Side-chain changes in a minibinder designed against spermine/spermidine acetyltransferase

Target sequence: MKLRICEITIENRHEIANLKVTEEQHKFIESTVEDCLGDAETTYKKDAISVGLYDGDTPIGYAMYGWFEEEEKAVYLNQFVIDSACQGKGYAKPLLRLLMDHFKTEYNCKVMYLSIHPENKLAQKLYESIGFHLTGEIEDEWLHGKGFIMKRMLN

Starting binder, 66 residues: LFKKGATLDVKPSRRKRAGLGKEYNSYMLRDEETGMFVLIYVKKDTEDVKEYIREKYPEYNLKIDL

Here is the predicted structure of the unmutated complex.
Amino acid sequence: MKLRICEITIENRHEIANLKVTEEQHKFIESTVEDCLGDAETTYKKDAISVGLYDGDTPIGYAMYGWFEEEEKAVYLNQFVIDSACQGKGYAKPLLRLLMDHFKTEYNCKVMYLSIHPENKLAQKLYESIGFHLTGEIEDEWLHGKGFIMKRMLN
Amino acid sequence: LFKKGATLDVKPSRRKRAGLGKEYNSYMLRDEETGMFVLIYVKKDTEDVKEYIREKYPEYNLKIDL
């Protein structure tokens, strides 16, 4: 594996936008990668950053993130997607560790947050395995419904 | 979630999920008994935020200090 985080450019946008989730994941993820890219590019959503996730030159995933609370150096991971053809190959944990290192070095982030669908036990176990824990807090967002908030310190 | 009839203290919050931009304000609903929170987002152009929150969460006793 030669995992990389890459800026989204005119040259690579198309291959990132074409990444797919499975039908099972659509139960928990209502947005496509193309929708997420469009959201990040608008003036209303310019506070979110999109990146491509690569193994060498192969696009394998997508992440979108931004400040949850900047004074606390708290980053929020809005989206983390591995292409359906690349799932089950051991990419998830190494990519999340790469993202955490990226947040620490590029943005001086101290803490990372995300939310998961309450029924998505696989995602919960994944995030717990890399040091996230449920905070007991809930995010209730109109488009995505209720999410359980998870937290991890980055130091 | 909170139990039906729980009393929730509603306050503004600075925490907001990235990608919502300037279109939304954030509010924290805190259960006084358990200390659990719900973080909610309401569009800034909502005319009556208190009424909006009450209509969305009718099963709780809301203490709204905005």
């Amino acid at each position: 594996m030669k995992l990389r985080i890459c800026e989204i450019t005119i040259e690579n946008r198309h291959e990132i936008a074409n990444l797919k989730v499975t039908e099972e994941q659509h139960k928990f993820i209502e947005s496509t990668v193309e929708d997420c890219l469009g959201d990040a590019e608008t003036t209303y959503k310019k506070d979110a950053i999109s990146v491509g996730l690569y193994d060498g030159d192969t696009p394998i995933g997508y992440a979108m993130y931004g400040w949850f609370e900047e004074e606390e150096k708290a980053v929020y991971l809005n989206q983390f997607v591995i292409d359906s053809a690349c799932q089950g190959k051991g990419y998830a944990k190494p990519l999340l560790r790469l993202l955490m290192d990226h947040f620490k070095t590029e943005y001086n982030c101290k803490v990372m947050y995300l939310s998961i669908h309450p029924e998505n036990k696989l995602a919960q176990k994944l995030y717990e395995s890399i040091g996230f824990h449920l905070t007991g807090e809930i995010e209730d967002e109109w488009l995505h419904g209720k999410g359980f908030i998870m937290k991890r310190m980055l130091n | 979630l909170f139990k039906k009839g729980a009393t929730l203290d509603v306050k503004p919050s600075r925490r907001k999920r990235a990608g919502l931009g300037k279109e939304y304000n954030s509010y924290m609903l805190r259960d006084e008994e358990t200390g659990m929170f719900v973080l909610i987002y309401v569009k800034k152009d909502t005319e009556d935020v208190k009424e909006y929150i009450r209509e969305k969460y009718p099963e709780y006793n809301l203490k709204i200090d905005l």

The site lies mostly on the target's β-strands. It includes Y65 to E69, Y76, N78, Y113, S115, E137 to E141, H144 and K146, together with helical E71 and the loop residues D47, A48 and G136. The starting binder has no reliably modelled position on the target. All structures and effects on binding described here come from structure prediction and are presumably reasonable estimates, but none has been measured.

Trial 1. L39→K, in the binder's third strand, is predicted to impair binding. A hydrophobic side chain gives way to a flexible, positively charged one. The binder's placement is uncertain both before and after, so no contact accounts for the result, and the starting design is kept.

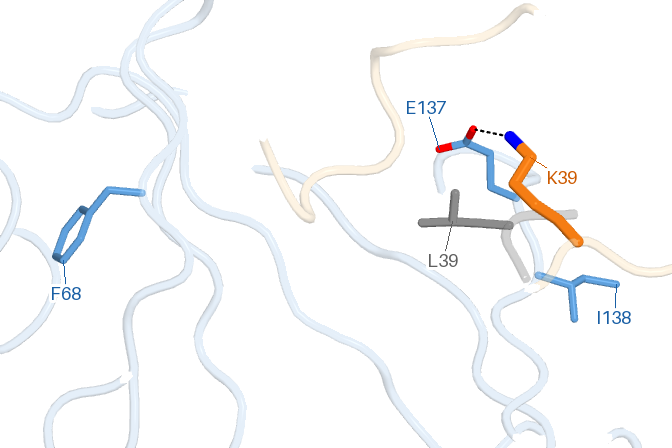
L39→K beside target F68, E137 and I138, with the old side chain in gray, the new one in orange and target residues in blue. These views use one predicted model apiece and draw its polar contacts as dashes; a bond that most other predictions lack is treated as absent in the text.

Trial 2. L39→R is also computed to be unfavorable, and the complex remains poorly defined. Neither positive side chain improves on leucine, which may mean that this strand position prefers a nonpolar residue.

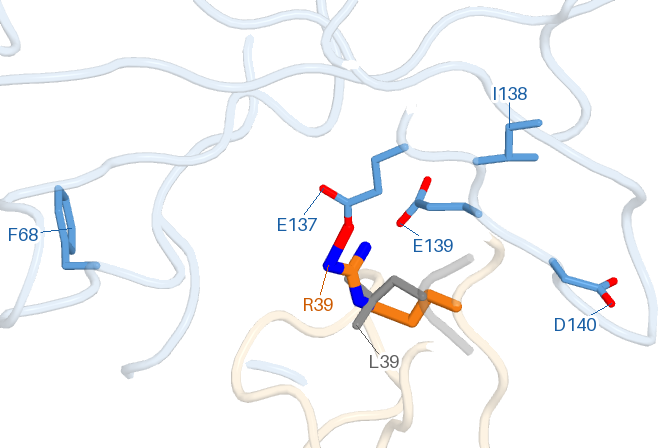
L39→R with target F68 and E137 to D140.

Trial 3. A18→H/Y24→W/F37→Y/L39→M is inferior to the starting design by the score. The changes enlarge a loop residue and alter the second and third strands. With no dependable pose and four changes at once, the cause cannot be located.

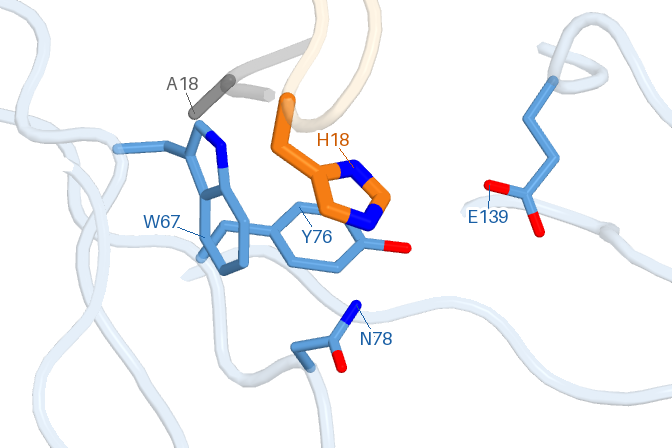
A18→H with target W67, Y76, N78 and E139, the old binder laid onto the new pose.

Trial 4. L66→I is predicted to be neutral. This exchange of isomers falls at the binder's C-terminus, where the isoleucine makes no consistent contact with the target. It is not carried forward.

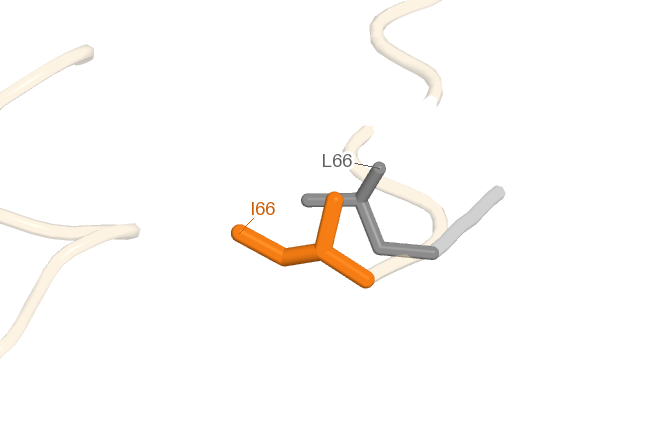
L66→I, with no target residue near enough to be drawn.

Trial 5. L20→W leaves predicted binding essentially unchanged. The indole offers a larger surface in this binder loop, but the binder still does not settle into a defined position. Leucine stays.

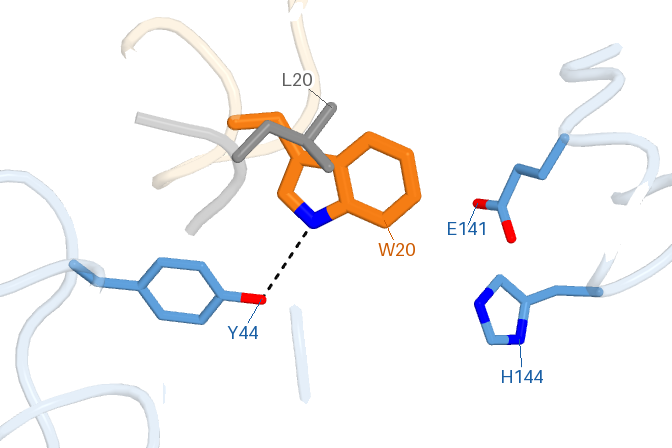
L20→W with target Y44, E141 and H144.

Trial 6. Y60→E is predicted to improve binding greatly, and the variant becomes the best design so far. The binder now has a defined pose, with its loop at positions 14 to 18 lying along the target's strands and its F37 backbone hydrogen-bonded to that of target I138. E60 itself, in a loop near the C-terminus, has no persistent target contact, so direct interactions do not explain the gain. Replacing an aromatic ring with a carboxylate may instead affect how the binder folds or presents its binding face.

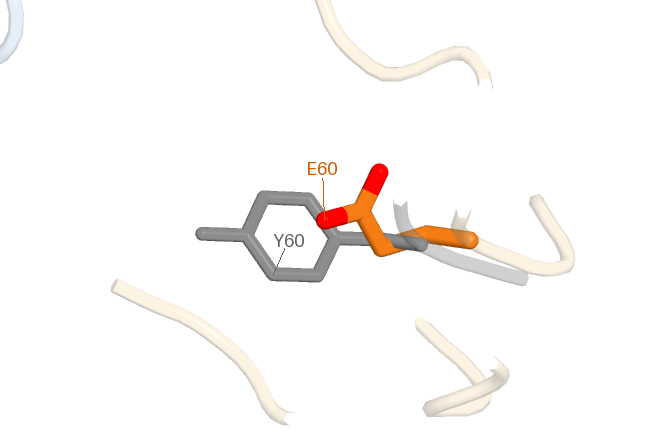
Y60→E, with no target residue within drawing range.

Trial 7. R14→F/K16→A/R17→N/A18→Q is predicted to be deleterious, and the binder adopts a different pose. Previously, binder R14 rested against target E69 and formed a salt bridge with E71, while binder K16 paired its backbone with that of target F68. Binder R17 lay against target Y76 and E139 and formed a salt bridge with E141. Binder A18 sat on target G66 and Y76, its backbone hydrogen-bonded to N78.

In the variant, F14 only grazes target D47 and W67, A16 lies against target Y44, and N17 brushes target Y44, E139 and W142. Q18 meets target W142 and makes a backbone hydrogen bond to S31. Stripping three positive charges from a loop facing glutamates plausibly contributes, as might extra bulk at position 18, but no change is isolated. All four are discarded.

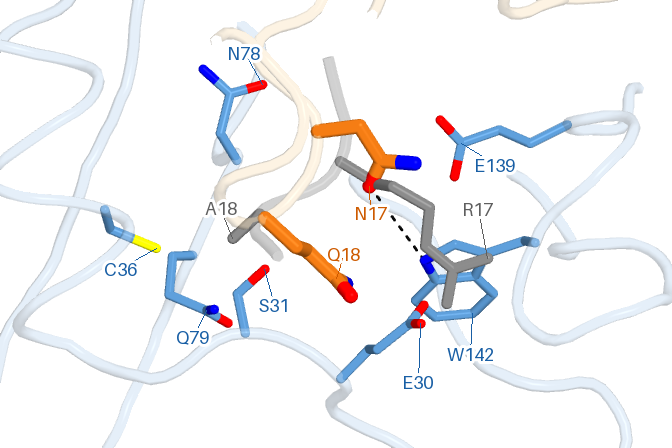
A18→Q and R17→N with target S31, N78, E139 and W142 among the residues drawn, the old binder laid onto the new pose.

Trial 8. A18→P/K22→D/M28→E/F37→I is computed to be favorable, and all four changes enter the best design so far. Binder P18 retains alanine's contacts with target G66, Y76 and N78 and also reaches Y65. Its compact ring may fill this spot better while stiffening the loop. Binder I37, a β-branched residue well suited to strands, preserves the backbone pairing with target I138.

Binder K22 and M28 made only glancing contact with target Y44 and E137, respectively, and their acidic replacements make none consistently. Elsewhere, binder R15 leaves target E69, and binder G19 loses its backbone hydrogen bond to target K45. The gain belongs to the set as a whole.

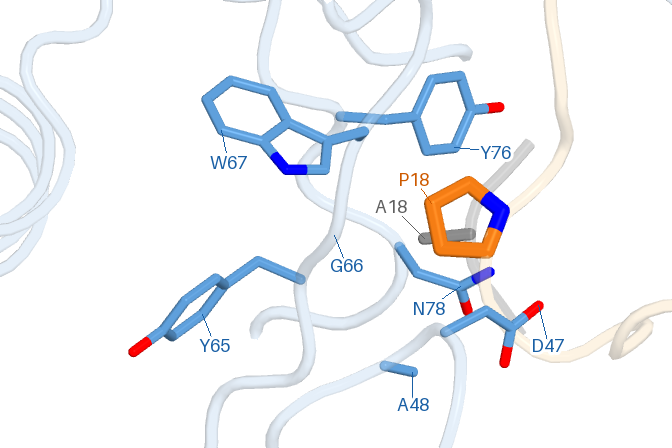
A18→P with target Y65, G66, Y76 and N78 among the surrounding residues.

Trial 9. L39→S is predicted to impair binding and is not kept. Serine maintains the backbone hydrogen bonds to target I138 and D140 but loses leucine's packing against target F68. Binder R17 gains a hydrogen bond to target N78, while binder P18 loses its own. Taken with the lysine and arginine variants, the result suggests that position 39 needs a nonpolar side chain long enough to reach the F68 ring.

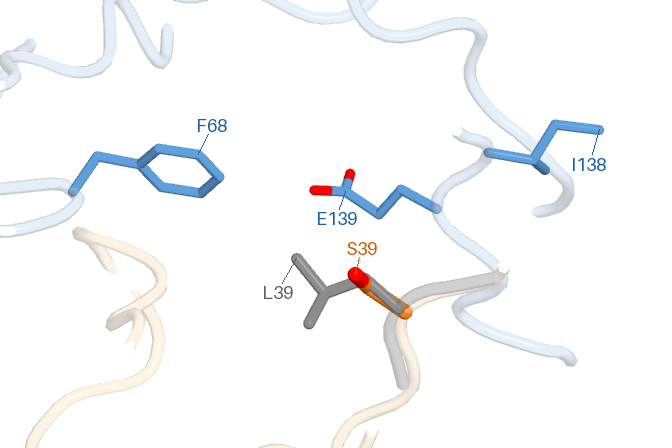
L39→S with target F68, I138 and E139.

Trial 10. R15→M is far inferior to the best design so far by the score. The binder's arginine lay against target F68 and formed a salt bridge with E137. Methionine packs against F68 and also E69, but it has no charge to offer E137. Nearby, binder L39 trades target F68 for I149, and binder I37 comes to rest on target E137. The lost salt bridge is the likeliest cause, perhaps compounded by the shift at L39. Arginine is retained.

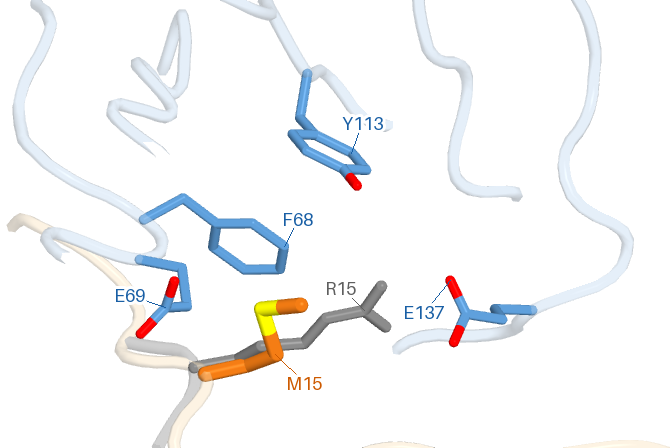
R15→M with target F68, E69, Y113 and E137.

Trial 11. R14→P is predicted to be neutral and is not adopted. Proline still rests against target E69 but gives up arginine's salt bridges with E69 and E71. Meanwhile, binder R15 gains contact with target E69, and binder R17 a hydrogen bond to target N78. The charge at position 14 therefore appears dispensable, at least with proline, possibly because these new contacts or a stiffer loop compensate.

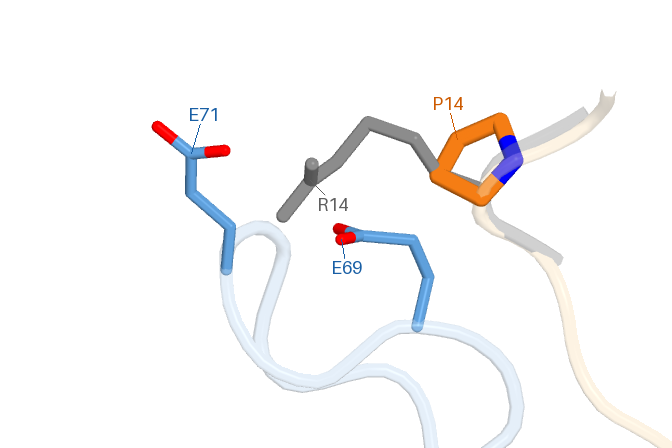
R14→P with target E69 and E71.

Trial 12. R14→D/I37→L/L39→M/Y57→W is computed to be strongly unfavorable, and the binder loses its defined pose. The changes fall on residues that engaged the target: R14 at E69 and E71, I37 and L39 along the I138 strand, and Y57, which hydrogen-bonded to D140 and lay against W142. Aspartate might be repelled by the target glutamates, and tryptophan lacks tyrosine's hydroxyl, but their effects cannot be separated from those of the strand changes. None is kept.

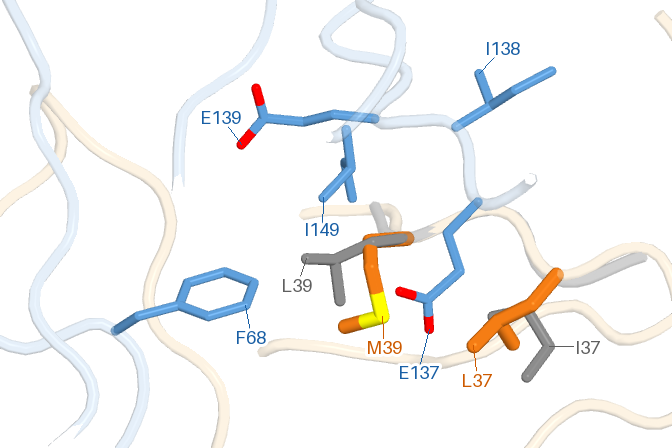
L39→M and I37→L with target F68, E137, I138, E139 and I149, the variant laid onto the earlier design's pose.

Trial 13. R14→A/L39→M/K56→Y/Y57→K is predicted to impair binding severely and is set aside. Binder A14 no longer holds on to target E69 or E71. Binder M39 keeps the backbone bonds to target I138 and D140 but not the packing on F68. At binder position 56, in the helix, lysine lay against target W142, whereas tyrosine lies against K146. Binder K57 preserves neither the hydrogen bond to target D140 nor the contact with W142. These losses may add up, and no single one can be blamed.

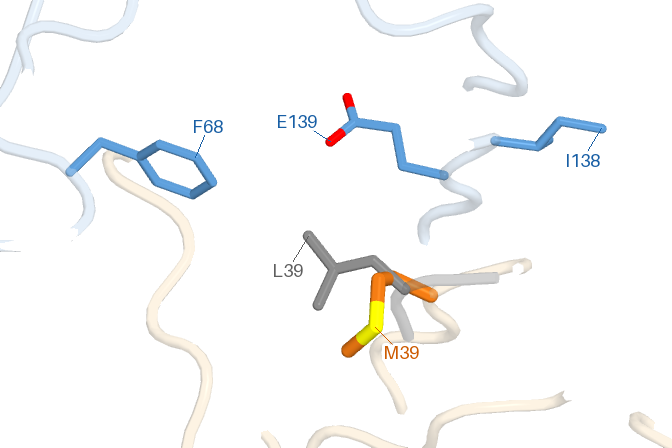
L39→M with target F68, I138 and E139.

Trial 14. E32→R is predicted to be beneficial and gives a new best design so far. Neither residue at this binder loop position makes a lasting target contact. Elsewhere, binder R15 regains contact with target E69, and binder K56 leaves target W142 and hydrogen-bonds to the backbone of D140. Binder E28 also comes close to target E137, a potentially repulsive pairing. The gain seems indirect, perhaps reflecting these adjustments or a more positive binder facing an acidic site.

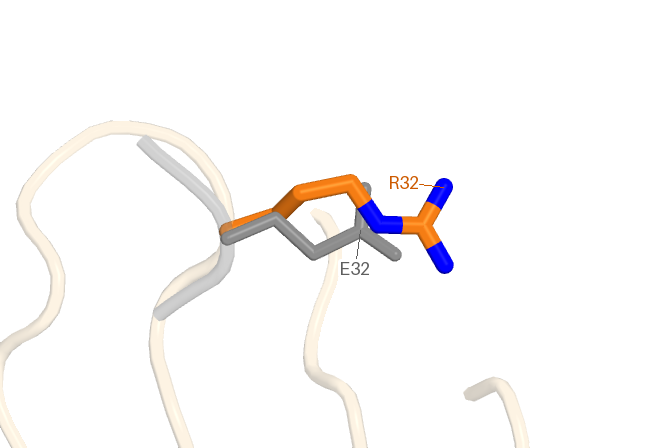
E32→R, with no target residue close enough to appear.

Trial 15. R17→Q makes no appreciable difference to predicted binding, so arginine stays. The binder's arginine hydrogen-bonded to target Y76, lay against Y76, E139 and H144, and formed a salt bridge with E139. Glutamine keeps the packing and hydrogen bond at Y76 and also hydrogen-bonds to target E139 and E141. A neutral amide can apparently stand in for the charge here.

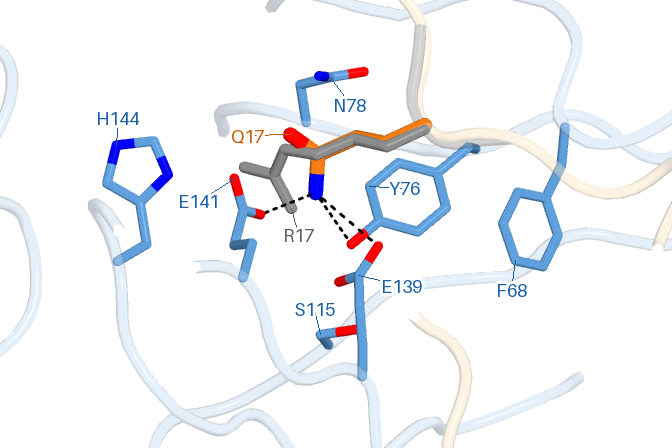
R17→Q with target Y76, E139, E141 and H144 among the residues shown.

Trial 16. E23→T is predicted to be neutral and is not retained. Neither side chain at this binder loop position engages the target consistently, which fits the lack of effect.

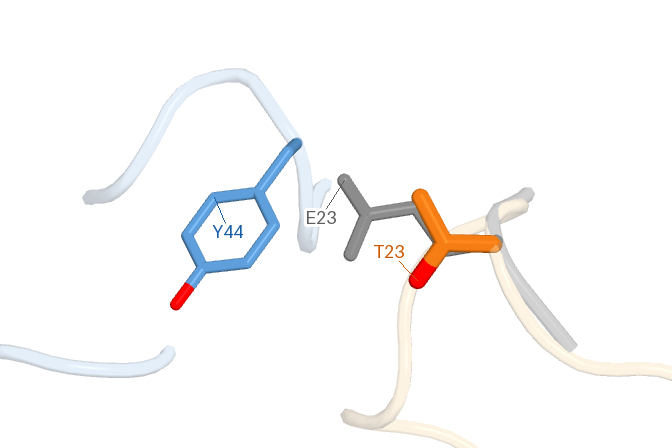
E23→T with target Y44.

The best design overall is that of trial 14, carrying A18→P/K22→D/M28→E/E32→R/F37→I/Y60→E. It is far superior to the starting design by the score, and its interface is predicted with confidence.

Final binder: LFKKGATLDVKPSRRKRPGLGDEYNSYELRDRETGMIVLIYVKKDTEDVKEYIREKYPEENLKIDL

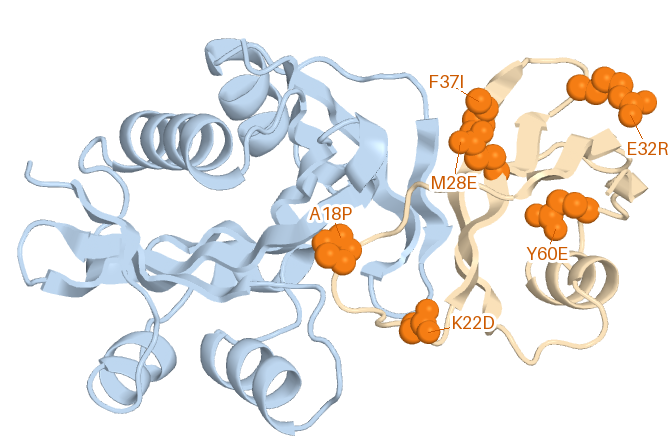
The whole final complex, with the target in pale blue, the binder in pale orange and side chains that differ from the start as orange spheres.

For this target, the predictions favor a binder that pairs its backbone with the target's strands and complements the surrounding acidic and aromatic side chains. Binder I37 and L39 pair with target I138, L39 also with D140, and binder K16 with target F68. The clearest side-chain preferences are arginine at binder position 15, reaching target E137, and leucine at 39, against target F68. Position 17 accepts arginine or glutamine as a hydrogen-bond donor to target Y76 and E139, position 14 accepts arginine or proline, and compact alanine or proline fits at 18, over target G66 and Y76.

Further modelled contacts, not tested individually, join binder G19 and G21 to target D47, binder Y41 to target E139 and E141, binder K56 and Y57 to target D140, and binder L1 and V38 to target I138. Away from the interface, the predictions favor glutamate at binder position 60 and arginine at 32. They disfavor methionine at 15, serine or a positive charge at 39, wholesale replacement of the basic loop, and the combinations tried that alter positions 14, 39 and 57 together.